The target was a thioesterase from the Mycobacteriaceae, or possibly one domain of it. Its binding site spanned a helix, neighbouring strands and adjoining loops, and the binder was a nanobody.

Target sequence: MSGYWKAVEVAIPVNMHPVHINSFVTAEIHMLARRAGETVADVRIGAPREPRGDFIAWSASYLPARQMIPA

Starting nanobody: QVQLQESGGGLVQAGGSLRLSCAVSGSTFEDYSMGWYRQAPGKQREFVASILLSGSTTYRDSVKGRFTISRDNAKNTVYLQMNSLKPEDTAVYYCNALESVRPIGSPAGEYWGQGTQVTVSS

Predicted starting complex, target first:
């Protein structure tokens, strides 16, 4: 199943320093994909959504790779 | 149904330490970012610490270097080690679980524990 992007939202605490947002969003997506048996070929980070309490949902998408990477 | 159970609160003298625990049941623990929040009487709840799926941690500035959040996925438990406690740390501490990554348009899954009281005497 090559070539299509999965659209997601990633929840990030509102107190997280903005300089770290991209790396944290990317890392959370890699962890989710890994547990689903996928590796991540690419990540695109979109806009933050309106804050809800103590977190902000960031729009993002990722492109899964076809093959698992052995440990 | 996701359930969160805090423990480890109590009364401690300033400069002392406590370890809070939050056991999670009813769902796949590894899908959640875990956090600790606190609320003192008459104040708004405030963020204390979180640990993301990736293991990355984030702390409120006033607790950095004194508090450590950690998770044990095998025991479905998150911890808050609180050292060098100060009277201003007195609050009810709440565990929080939040679905970190979800499909666009899905409802957010967020769950709270009942809270555990931490009292730091001078």
């Amino acid at each position: 199943m090559s070539g299509y992007w999965k659209a997601v939202e990633v929840a990030i605490p509102v107190n997280m320093h903005p300089v770290h947002i991209n790396s944290f969003v990317t890392a959370e997506i890699h962890m989710l994909a890994r547990r689903a048996g996928e590796t991540v070929a690419d990540v695109r980070i979109g806009a933050p959504r309106e804050p809800r309490g103590d977190f902000i949902a960031w729009s993002a998408s990722y492109l899964p790779a076809r093959q698992m990477i052995p440990a | 149904q996701v359930q969160l159970q805090e423990s480890g609160g109590g009364l401690v003298q300033a400069g002392g330490s406590l370890r809070l625990s939050c056991a999670v049941s009813g769902s796949t623990f590894e899908d959640y970012s875990m956090g600790w929040y606190r609320q003192a009487p008459g104040k708004q709840r405030e963020f204390v610490a979180s640990i993301l799926l990736s293991g990355s941690t984030t702390y409120r500035d006033s607790v950095k270097g004194r508090f450590t959040i950690s998770r044990d996925n095998a025991k479905n438990t998150v911890y808050l080690q609180m050292n060098s406690l100060k009277p201003e740390d007195t609050a009810v501490y709440y565990c929080n679980a939040l679905e970190s990554v979800r499909p666009i348009g899905s409802p957010a899954g967020e769950y709270w524990g009942q809270g555990t009281q931490v009292t730091v005497s001078s």

Residues are numbered sequentially along each chain, not by an antibody scheme. Every structure and effect described here was computed, not measured. Each round edited the running best and was compared with it.

## Round 1: Leu98

With leucine 98 changed to aspartate, interaction with the target was predicted to be strongly disfavoured. This CDR3 leucine had rested against the target's Ala11 and Phe55, and the variant could not be placed with confidence. A carboxylate probably paid too much to shed its water against that nonpolar surface.

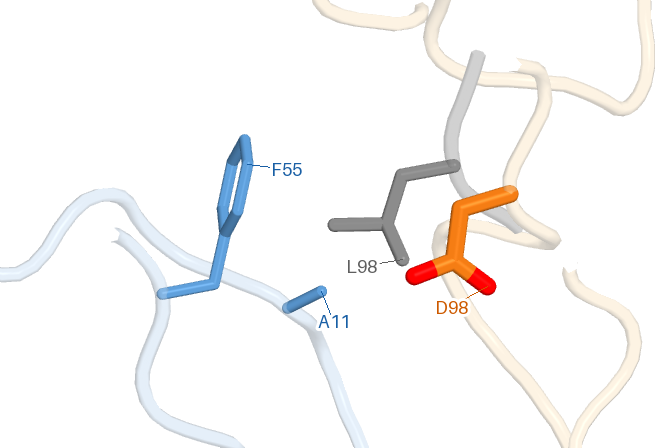
Leucine 98 to aspartate beside Ala11 and Phe55, with the old side chain gray, the new one orange and target residues blue. Only one of the repeated predictions is pictured each time, with dashes for its possible hydrogen bonds; the text goes by what most predictions agree on, which may be fewer bonds.

## Round 2: Ser56

Predicted binding under serine 56 to phenylalanine was preserved. In CDR2, the ring kept serine's contact with the target's Phe24 and also reached Met16. Elsewhere, the binder's Val101 gained the target's Ile29, while its Tyr37 lost Asp54. The extra nonpolar contact brought no net advantage, and the edit was dropped.

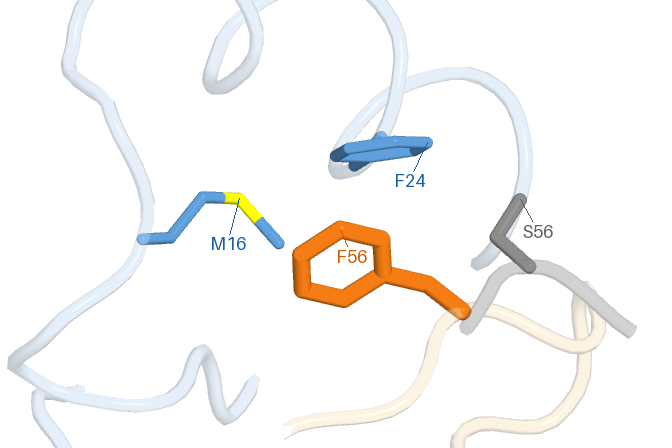
Serine 56 to phenylalanine, with the target's Met16 and Phe24.

## Round 3: Arg102

Arginine 102 to leucine severely compromised predicted affinity. The CDR3 arginine had held the target's Glu9 through both a backbone hydrogen bond and a salt bridge. No reliable pose remained with leucine, which could offer the same backbone but no charge, so the ion pair was the likely loss.

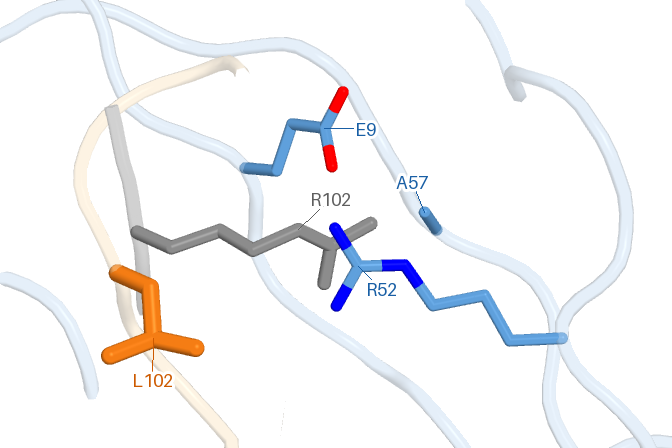
Arginine 102 to leucine, with the target's Glu9, Arg52 and Ala57.

## Round 4: Leu53

What leucine 53 to isoleucine produced was tighter predicted binding. This CDR2 residue kept its backbone hydrogen bond to the target's Glu28 and its packing against Glu28 and Met31, and now touched Leu32. The binder's Leu52 also reached the target's Met16. Branching nearer the backbone may have fitted the helix better. Ile53 was carried forward.

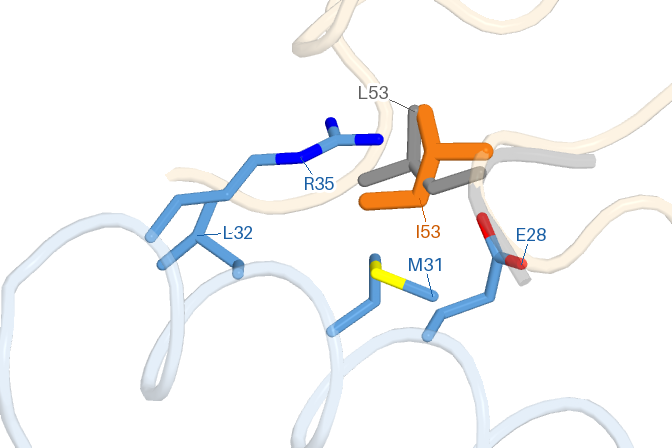
Leucine 53 to isoleucine, with the target's Glu28, Met31, Leu32 and Arg35.

## Round 5: Thr58 and Ile104

Engineered together into the running best, threonine 58 to serine and isoleucine 104 to alanine tightened modelled binding. In CDR2, Ser58 stayed against the target's Met16 and added a hydrogen bond to the Asn15 backbone. In CDR3, Ala104 gave up contact with Glu9 but still lay against Ala7 and Val8, bonded to the Ala7 backbone. Neither edit could be credited alone, and both were kept.

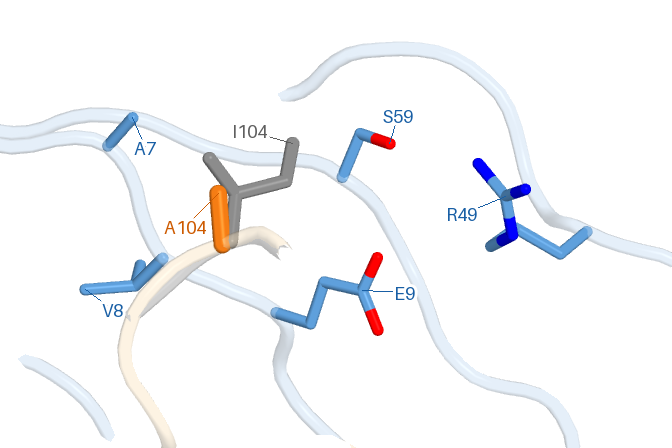
Isoleucine 104 to alanine, with the target's Ala7, Val8, Glu9, Arg49 and Ser59.

## Round 6: Thr28 and Val101

With threonine 28 changed to glutamate and valine 101 to aspartate, the modelled interaction was heavily disfavoured, leaving no dependable pose. Thr28, in CDR1, had only grazed the target's Arg35, whereas Val101, in CDR3, had nestled among Val8, Val10, Glu28 and Leu32. Burying an acid beside Glu28 seemed the likelier cause, though the edits were not separated.

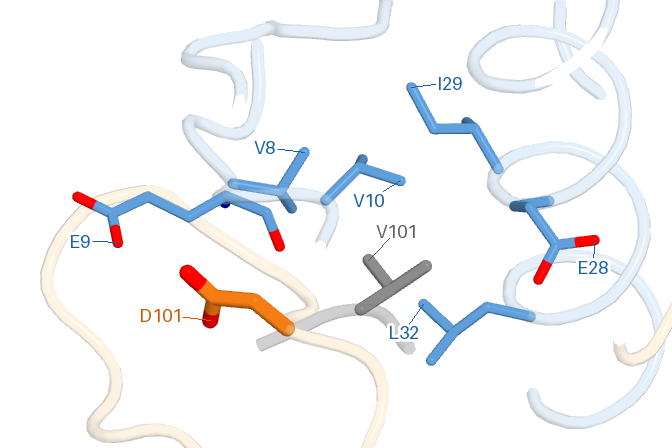
Valine 101 to aspartate, laid onto the earlier design's pose among the target's Val8, Val10, Glu28, Ile29 and Leu32.

## Round 7: Thr28 and Ser100

Computed binding under threonine 28 to proline and serine 100 to alanine was essentially unchanged. Proline, like threonine, merely brushed the target's Arg35. In CDR3, Ala100 retained the backbone hydrogen bond with Ala11 but lost serine's bond to Glu28, suggesting that the hydroxyl was dispensable. Neither edit was adopted.

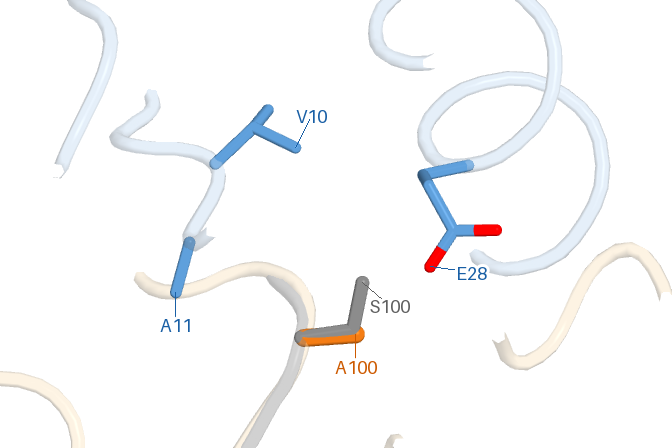
Serine 100 to alanine, with the target's Val10, Ala11 and Glu28.

## Round 8: Thr28 and Ser100

Threonine 28 to alanine with serine 100 to glycine greatly compromised expected affinity. Ala28 made no lasting contact, and Gly100 kept only the backbone bond to the target's Ala11. The binder's Ser58 lost its bond to Asn15, although Arg102 gained packing and a salt bridge with Glu9. Glycine may have made CDR3 too flexible, but a contribution from Ala28 could not be excluded.

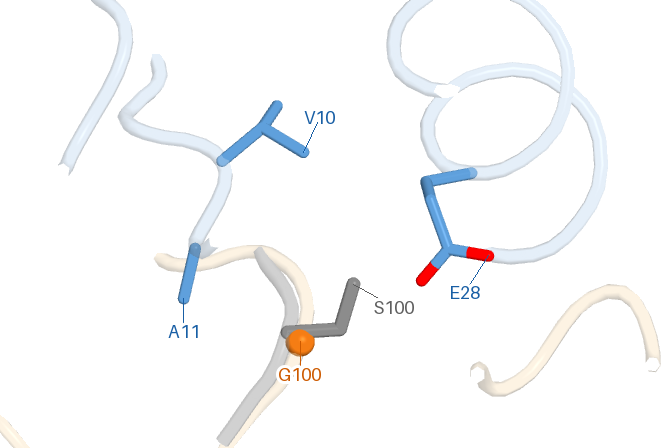
Serine 100 to glycine, with the target's Val10, Ala11 and Glu28.

## Round 9: Ser100

On its own, serine 100 to alanine left predicted binding unaltered. Again the backbone bond to the target's Ala11 survived and the side-chain bond to Glu28 disappeared. A methyl group apparently served as well as serine, which stayed in the running best.

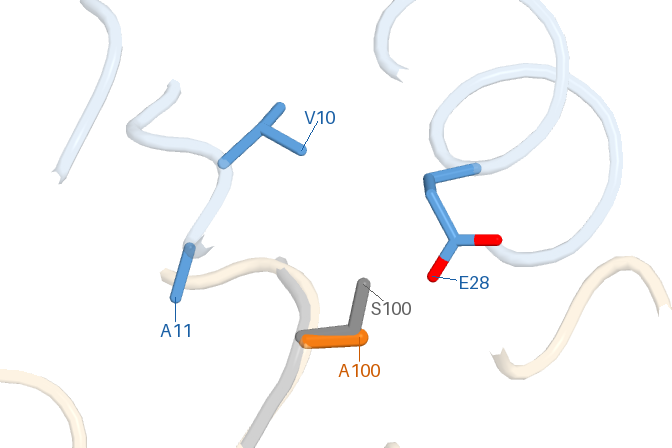
Serine 100 to alanine as a single edit, with the target's Val10, Ala11 and Glu28.

## Round 10: Val101

Engineered into the running best, valine 101 to serine greatly loosened modelled binding. Valine's seat among the target's Val8, Val10, Glu28 and Leu32 gave way to an uncertain pose. Since an uncharged polar residue also fared badly, this hollow between strand and helix probably needed nonpolar bulk.

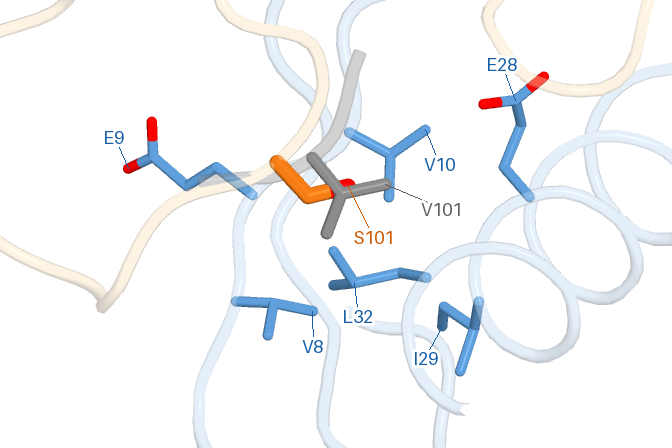
Valine 101 to serine, with the target's Val8, Val10, Glu28, Ile29 and Leu32.

## Round 11: Ala108

Under the alanine 108 to glutamine variant, interaction with the target was predicted to be favoured. Both side chains lay against the target's Phe55 from CDR3. The binder's Arg102 gained packing and a salt bridge with Glu9, but it had done so in round 8 too, so the contacts did not fully explain the improvement. Gln108 was carried forward.

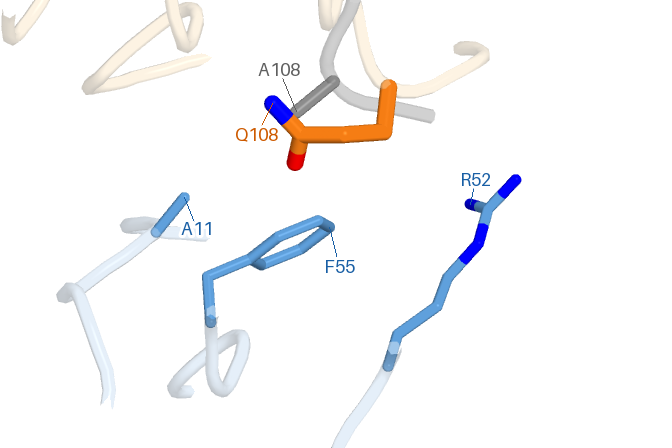
Alanine 108 to glutamine, with the target's Ala11, Arg52 and Phe55.

## Round 12: Gly109

Expected binding under glycine 109 to glutamate was preserved. Neither residue engaged the target steadily, so this CDR3 position presumably left the new charge in solvent. The binder's Glu30 gained a backbone hydrogen bond to the target's Arg35 without evident benefit, and glycine was retained.

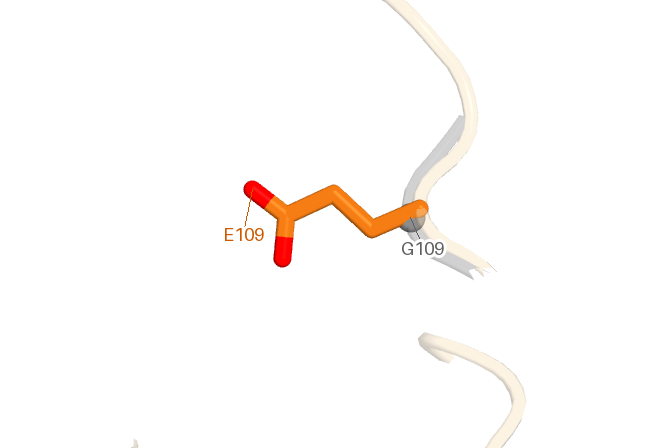
Glycine 109 to glutamate, with no target residue near enough to be drawn.

## Round 13: Ser33 and Ser54

Serine 33 to threonine with serine 54 to alanine spared predicted affinity. In CDR1, position 33 traded a faint contact with the target's Glu28 for packing on Phe55. In CDR2, Ala54 kept Ala27 and the backbone bond to Glu28 but lost the hydroxyl's bond.

Other contacts shifted too. The binder's Tyr37 and Arg45 released the target's Asp54, its Phe47 moved from Asn15 to Asp54, and its Ser58 gained contacts with Pro13 and Asn15. Gains and losses may have cancelled, and neither edit was kept.

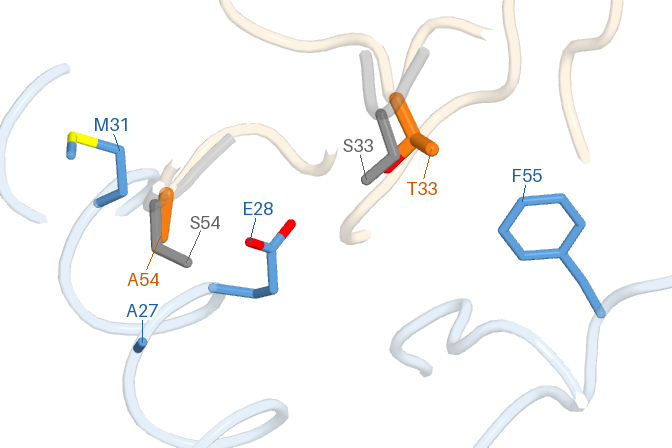
Serine 54 to alanine and serine 33 to threonine, with the target's Ala27, Glu28, Met31 and Phe55.

## Round 14: Ser100

What serine 100 to aspartate produced was far weaker predicted binding. Serine had bonded to the target's Ala11 and Glu28, whereas the variant found no convincing pose. Because alanine had been tolerated, repulsion from Glu28 or crowding explained this better than loss of the hydroxyl.

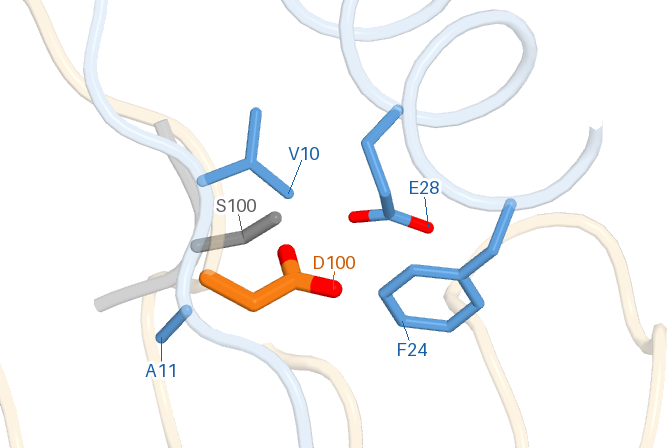
Serine 100 to aspartate, with the target's Val10, Ala11, Phe24 and Glu28.

## Round 15: Thr57 and Leu98

Together, threonine 57 to valine and leucine 98 to methionine loosened computed binding. Position 57, in CDR2, only skimmed the target's Met16 either way. Met98 kept Ala11 and Phe55 but lost Pro13, which leucine had by then reached. The binder's Ser58 lost its Asn15 bond, and Glu110 withdrew from Phe55 and the like-charged Asp54. Leucine's branched shape may have fitted better, though neither edit was tested alone.

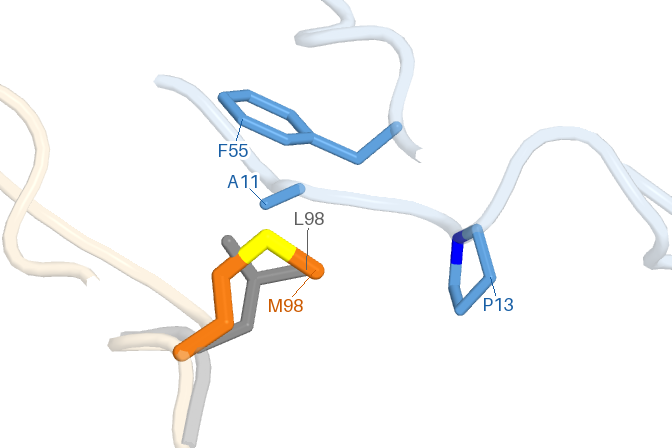
Leucine 98 to methionine, with the target's Ala11, Pro13 and Phe55.

## Round 16: Glu30

Under the glutamate 30 to arginine variant, the predicted interaction was unaffected. This CDR1 residue still lay against the target's Arg35 and gained a backbone hydrogen bond to it, while bringing like charges close. Those effects may have offset each other, and glutamate stayed.

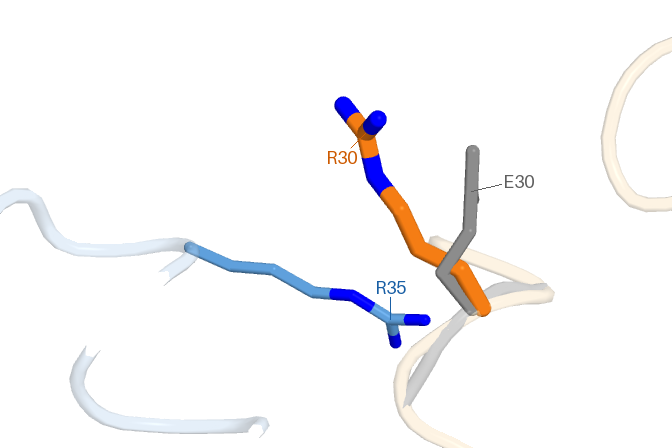
Glutamate 30 to arginine, with the target's Arg35.

## The final design

The best design was that of round 11, carrying Ile53, Ser58, Ala104 and Gln108. It was predicted to bind far better than the start, with moderate confidence in the modelled interface.

Final nanobody: QVQLQESGGGLVQAGGSLRLSCAVSGSTFEDYSMGWYRQAPGKQREFVASILISGSTSYRDSVKGRFTISRDNAKNTVYLQMNSLKPEDTAVYYCNALESVRPAGSPQGEYWGQGTQVTVSS

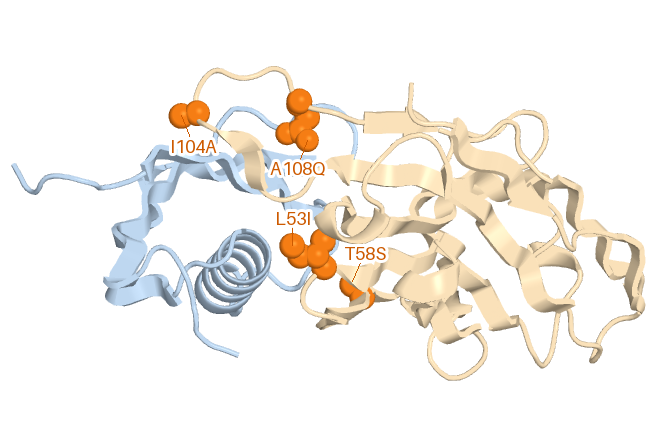
The final complex, with the target pale blue, the binder pale orange and side chains differing from the start as orange spheres.

## What the target wanted

The predictions favoured a CDR3 paired backbone to backbone with the target's Ala7, Glu9 and Ala11. They favoured nonpolar Leu98 against Ala11, Pro13 and Phe55, and Val101 in the hollow by Val8, Val10 and Leu32. Position 100 suited small, uncharged serine or alanine, and position 102 a positive side chain facing Glu9. Isoleucine was preferred at 53 against the helix and glutamine at 108 beside Phe55, while Ser58 and Ala104 helped as a pair. The binder's Asp31 and Arg45 formed salt bridges with the target's Arg35 and Asp54, but were never varied.

The predictions argued against acids at 98 and 100, polar residues at 101 and leucine at 102. Glycine at 100 and methionine at 98 were suspect, though tested only alongside other edits. Positions 30, 56 and 109 tolerated the changes tried, and added contacts alone did not ensure tighter predicted binding.